A glutamate on a helix of the Desulfonauticus DUF503 domain-containing protein offers a binder two handles, its charged side chain and its backbone oxygen. Our starting nanobody uses both. The structures and the effect of every substitution here are computed, not measured.

The target: MLIGVLKIKFKLHAVFSLKEKRKIAQSLKQKIKNKYNIAIAEVNHQDSLDFLEFGIVTISNKMNQIESILKKVQNYIEAMSSEEIIEIHTDFFGY

The starting nanobody: QVQLVESGGGLVQAGGTLKLSCAASGSISSARALAWYRQAPGKQRELVASIYDDGDTDYADSVKGRFTISKDNAENTLYLRMNSLKPEDTAVYYCKASYREGTRSISYWGQGTQVTVSS

Folding the sequences together gives this model.
């Protein structure tokens, strides 16, 4: 079993409450989940108004499928997000 | 540094056609994503269509079947062909180009072109 991980960190510029941040986070998560077969969660900076960080995972028995899905997800987020993306990391491993 | 300049907006009657262009000062072939956005008065800016470095495209549900995104890498130009225009399509249209720089994503925006659809 092969596992692909995508971590994305956003800088938030005009967020003044955790409630507002939660709305932004839920909107982004729902759009990505609706389009791709992935799991997504906020993985850091939960109490920050300045940062939002997602971890995204997918599984397959084929490395090329993981690479394709994570590239498509990353490209989609870069196209559709109005929040500044300051960090993007990918990793792959066997399980 | 990439500068983006939109053109081709204007006033058109409902049911009409427009073709928007976005001229880039740099290479668009290395962009991870190219997109059209629109913003109507009093509304949030929304993604209309995107085209990616692998040739895949995405469309908002409200424009599927009516709008076509395309690009010309040799001319460094992004296009949006808009058919069957509705008054609800009235907005300022922006182009966006997104590039990967190390672990960061860098996006450039155009200044926008007005599209007005009269009934």

Numbering runs sequentially along each chain, not by an antibody scheme, and the target's glutamate is E78. Each candidate makes substitutions in the current lead, the best nanobody so far.

We begin with K96R, in the CDR3 loop, where lysine hydrogen-bonds to the target backbone at E78 and S81. According to the structural model, it decreases binding. Arginine keeps both bonds and adds one to target A79, so the contacts don't explain the loss.

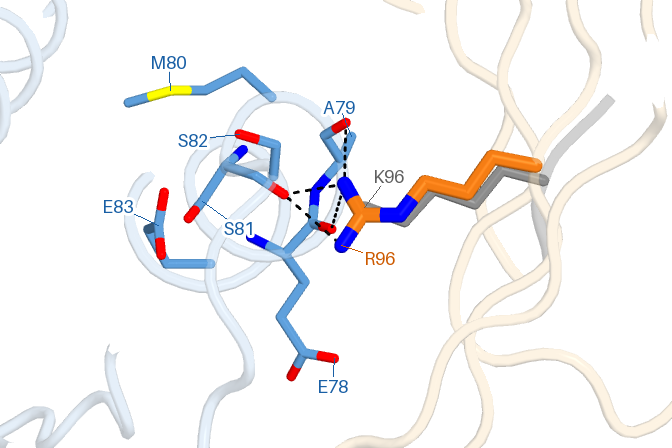
K96R beside target residues E78 through E83, with the old side chain gray, the new one orange and the target blue. In every panel, a dashed line is a polar contact in that particular model; the discussion ignores those that don't recur across predictions.

D56S+Y99W+S105V changes a salt bridge to target K72, a tyrosine grazing E78, and a serine hydrogen-bonded to E78 and the I85 backbone. What the trio does, basically, is cut predicted binding sharply. No reliable complex emerges, and the blame can't be assigned to one substitution.

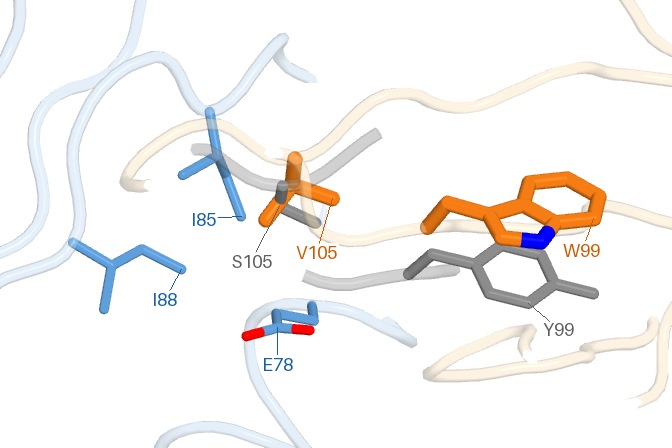
S105V and Y99W with target E78, I85 and I88.

R104I replaces a CDR3 arginine that pairs with target E84 and rests against I86. The prediction makes this nanobody much worse at holding the target. Its placement becomes uncertain, perhaps because this spot beside the target's strand needs a flexible, charged side chain.

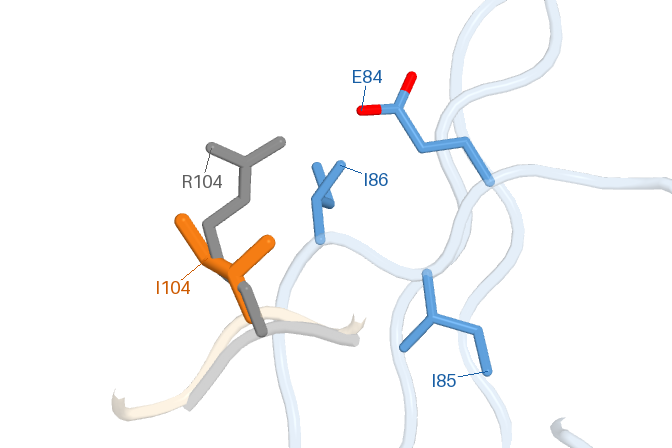
R104I with target E84, I85 and I86.

Next comes D56Q, at the CDR2 aspartate paired with target K72, and the result is a looser predicted binder than the current lead. The model can't place it confidently. Neutral glutamine cannot form a salt bridge, which is the likely cost.

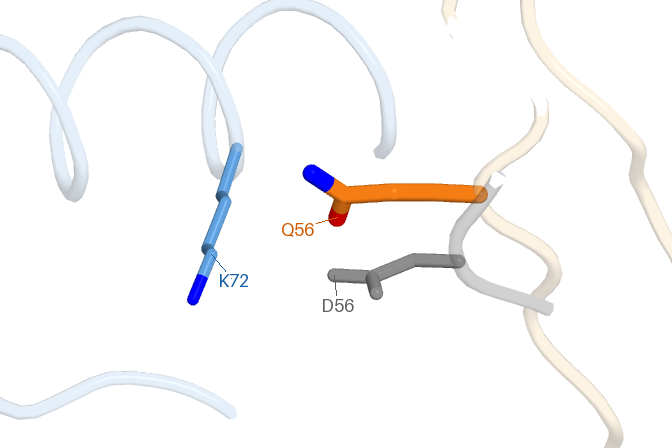
D56Q with target K72.

R100F swaps out a CDR3 arginine that hydrogen-bonds to target Q74 and leans on I88. In the model, binding decreases greatly. No trustworthy arrangement is found, possibly because a rigid ring offers neither arginine's reach nor its hydrogen bond.

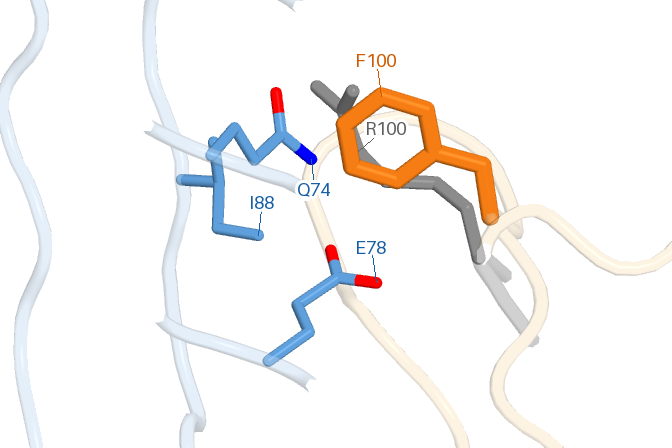
R100F with target Q74, E78 and I88.

Y99D alters the CDR3 tyrosine that only brushes target E78. It reduces predicted binding steeply, leaving the docking uncertain. So faint a contact explains little, though the tyrosine may support the loop, or aspartate may repel E78.

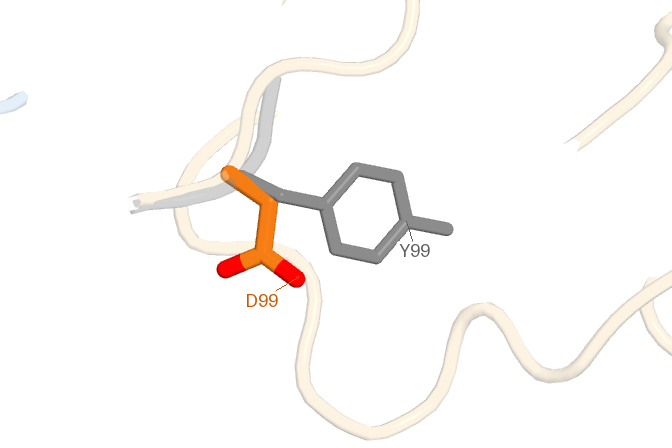
Y99D, with no target residue close enough to draw.

S98Y enlarges a CDR3 serine bonded to the backbone of target E78. According to the prediction, the nanobody becomes far worse at holding on. It has no convincing bound position, which suggests a ring doesn't fit this close to the helix.

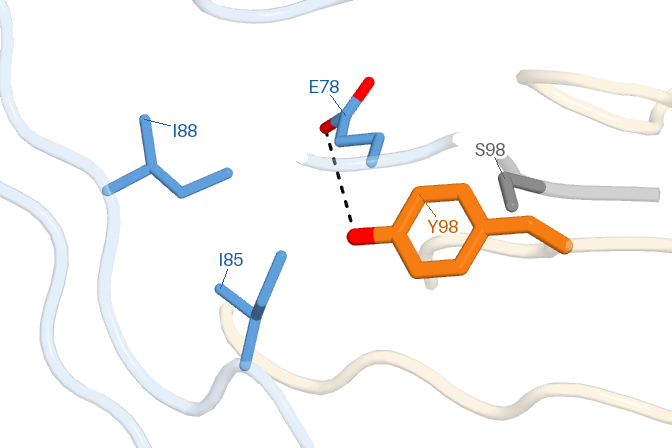
S98Y with target E78, I85 and I88.

In CDR1, R32N shortens an arginine that hydrogen-bonds to target N75 and lies against E78. The candidate is modelled as a tighter binder and becomes the current lead. Asparagine only skims target K71, N75 and E78, but binder K96 gains a bond to the A79 backbone and binder R100 settles against Q74. Removing bulk and positive charge may let these neighbors fit better.

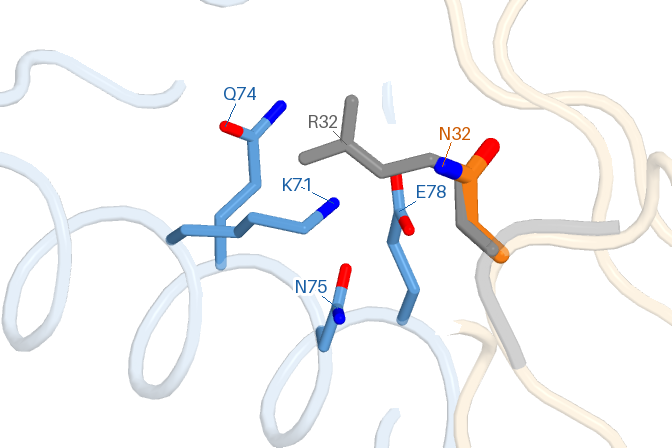
R32N with target K71, Q74, N75 and E78.

K96R returns, with the lysine now bonding to the target backbone at E78, A79 and S81. Modelled binding is essentially unaffected, so lysine stays. Arginine reaches A79 and S81 but loses E78, and its effect appears to depend on its surroundings.

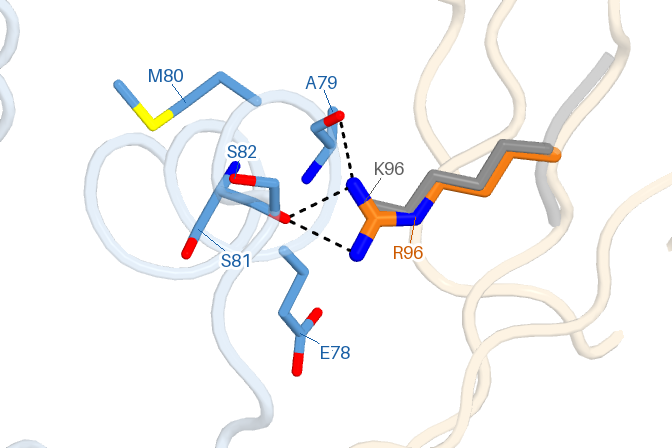
K96R with target residues E78 through S82.

D53Q neutralizes a CDR2 aspartate that pairs with target K71 and hydrogen-bonds to N75. What this does is reduce predicted binding. Glutamine finds no lasting partner, binder D54 switches from target K72 to K71, and binder D56 loses K72 too. Binder N32 gains hydrogen bonds, but they apparently can't offset the disrupted charge network.

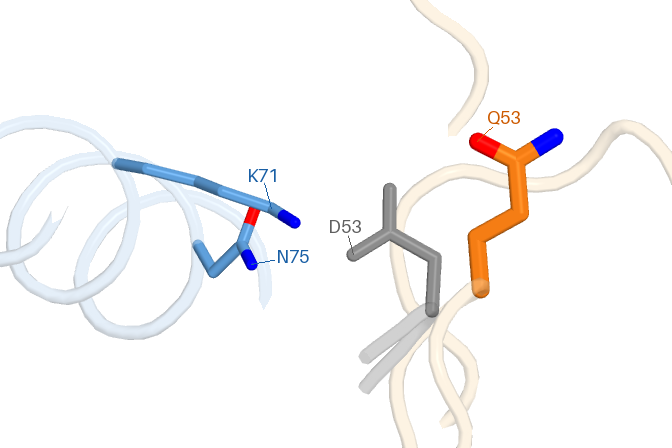
D53Q with target K71 and N75.

N32Y+A33N+S98R enlarges three residues around target E78: the first skims it, the second sits against it and A79, and the third bonds to its backbone. The predicted hold is far worse, with no dependable complex. Crowding is plausible, though no substitution is isolated.

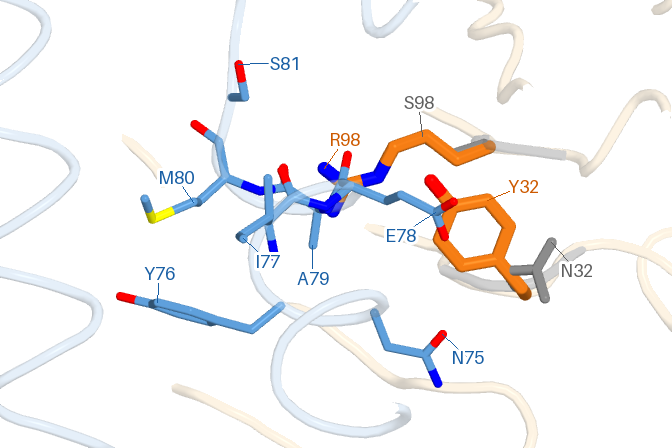
S98R and N32Y laid onto the earlier design's pose, with target residues N75 through S81.

Now consider R100Q. The arginine bonds to target Q74 and pairs with E78, but also lies near positively charged K71. The result is a tighter predicted binder, and it takes over as the current lead. Glutamine keeps the Q74 bond and rests on target I88, while binder N32 gains hydrogen bonds to K71 and E78. Relief from charge repulsion probably outweighs the lost salt bridge.

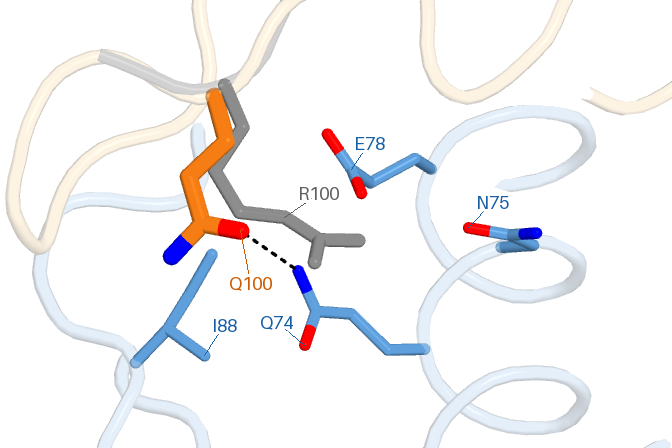
R100Q with target Q74, N75, E78 and I88.

I106V trims a CDR3 residue with no consistent target contact. According to the model, binding stays about the same, and the current lead stands. Valine makes no lasting contact either, which likely explains the indifference.

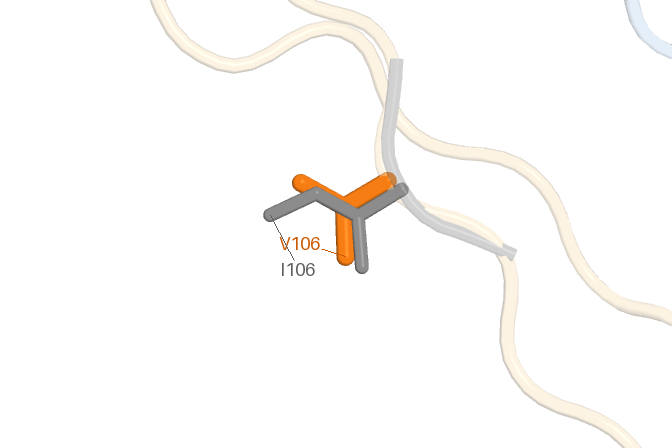
I106V, with no target residue near enough to show.

K96R+S98A+I106V revisits the lysine bonded to the target backbone and that noncontacting isoleucine, and trims the serine that bonds to and touches target E78. What the combination does is boost predicted binding, so all three carry forward. Arginine bonds to the backbone of target E78, A79 and S81, alanine touches E78 without a hydrogen bond, and valine stays clear. Alanine may free the E78 oxygen for arginine, but S98A is never tested alone.

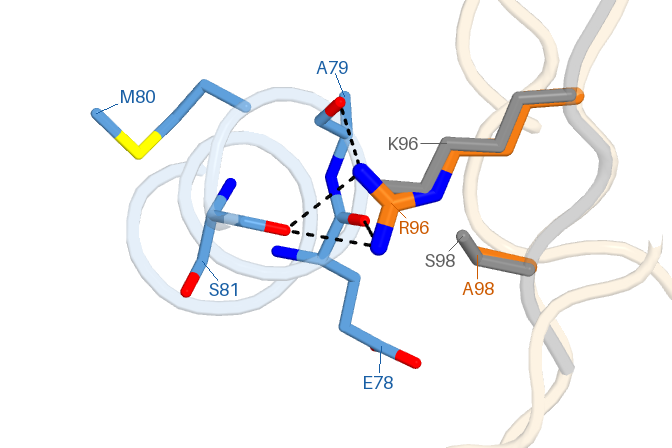
K96R and S98A with target E78, A79, M80 and S81.

A33W replaces a CDR1 alanine nestled against target A79. The prediction makes the nanobody far worse at holding the target. Tryptophan touches target N75, E78 and A79 and bonds to E78, but the nanobody shifts, pulling its N32 off E78 and its Y52 off A79. The ring seems to win its contacts by displacing its neighbors.

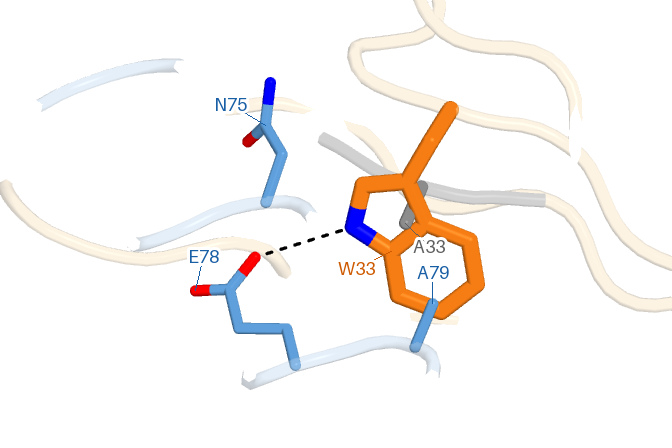
A33W with target N75, E78 and A79.

A35S+D53Y+S107D changes a CDR1 alanine grazing target A79, the aspartate holding K71 and N75, and a CDR3 serine grazing E78. This candidate is expected to bind far more loosely than the current lead. The nanobody moves: its S35 has no stable contact, its Y53 brushes target K23 and S27, and its D107 brushes target A14 and F16. Losing the K71 salt bridge may contribute, though the three effects can't be separated.

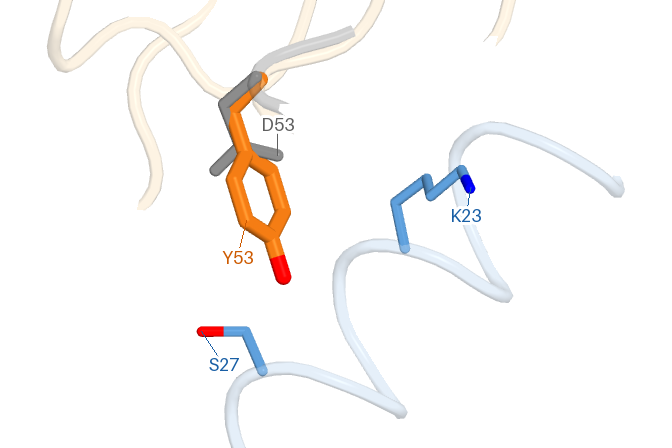
D53Y with target K23 and S27, the old binder laid onto the new pose.

R104Y replaces an arginine that now simply lies against target I86. Modelled binding decreases greatly, and the docking is unreliable. With the E84 salt bridge already absent, the isoleucine and tyrosine results together suggest that arginine's flexibility or overall charge matters.

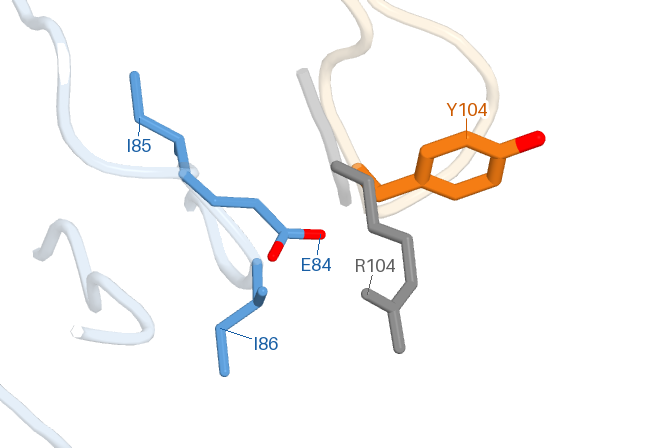
R104Y laid onto the earlier design's pose, with target E84, I85 and I86.

S50I enlarges a CDR2 serine that just reaches target A79. Its effect is a steep drop in predicted binding. No credible complex forms, perhaps because branched isoleucine wedges the surfaces apart.

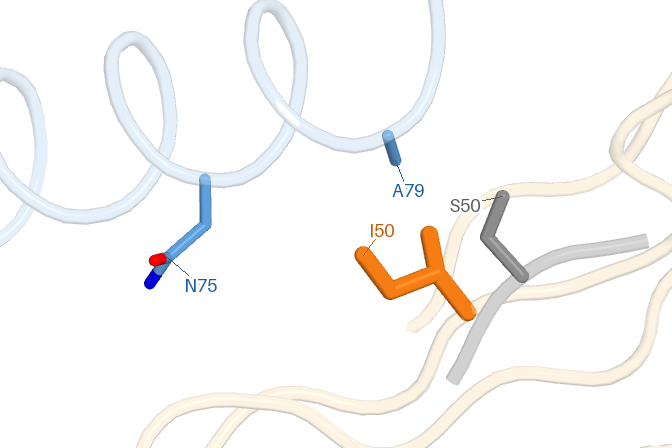
S50I with target N75 and A79.

Q100H exchanges the glutamine that bonds to target Q74 and rests on I88. According to the prediction, the hold becomes much worse. Histidine keeps the Q74 bond but loses I88, and binder N32 lets go of target K71 and E78. As with phenylalanine, a ring seems the wrong shape here.

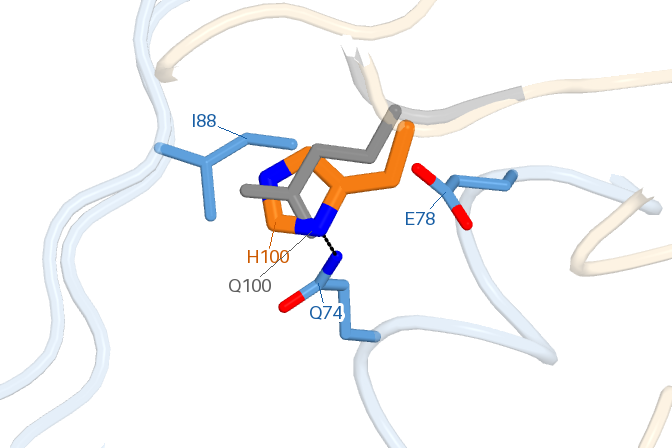
Q100H with target Q74, E78 and I88.

The best design overall carries R32N+K96R+S98A+R100Q+I106V. Its interface is confidently modelled, and it is predicted to bind far better than the starting nanobody.

Its sequence: QVQLVESGGGLVQAGGTLKLSCAASGSISSANALAWYRQAPGKQRELVASIYDDGDTDYADSVKGRFTISKDNAENTLYLRMNSLKPEDTAVYYCRAAYQEGTRSVSYWGQGTQVTVSS

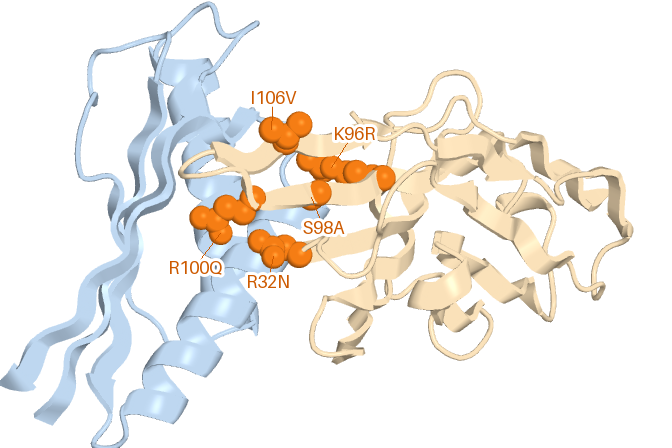
The final complex, with the target pale blue, the binder pale orange and side chains that differ from the start as orange spheres.

The predictions favor a binder that meets the target's lysines with acids: binder D53 pairs with K71, D54 and D56 with K72, and D58 with K35. Around target E78 and A79, they favor compact side chains, namely the binder's N32, A33, S50 and A98. Binder R96 bonds to the backbone at the helix's end, though it is favored only alongside A98 and V106. The binder's Y37, L47 and Y52, never varied, also contact this helix.

Along the target's strand, binder T103 and S105 pair backbone to backbone with I88 and I85. The preferred side chains nearby are flexible and polar: arginine at 104 over target I86, and neutral glutamine at 100 between target Q74 and I88. The predictions argue against neutralizing binder D53 or D56, putting an acid at 99, placing rings at 100 or 104, and adding bulk at 33, 50 or 98.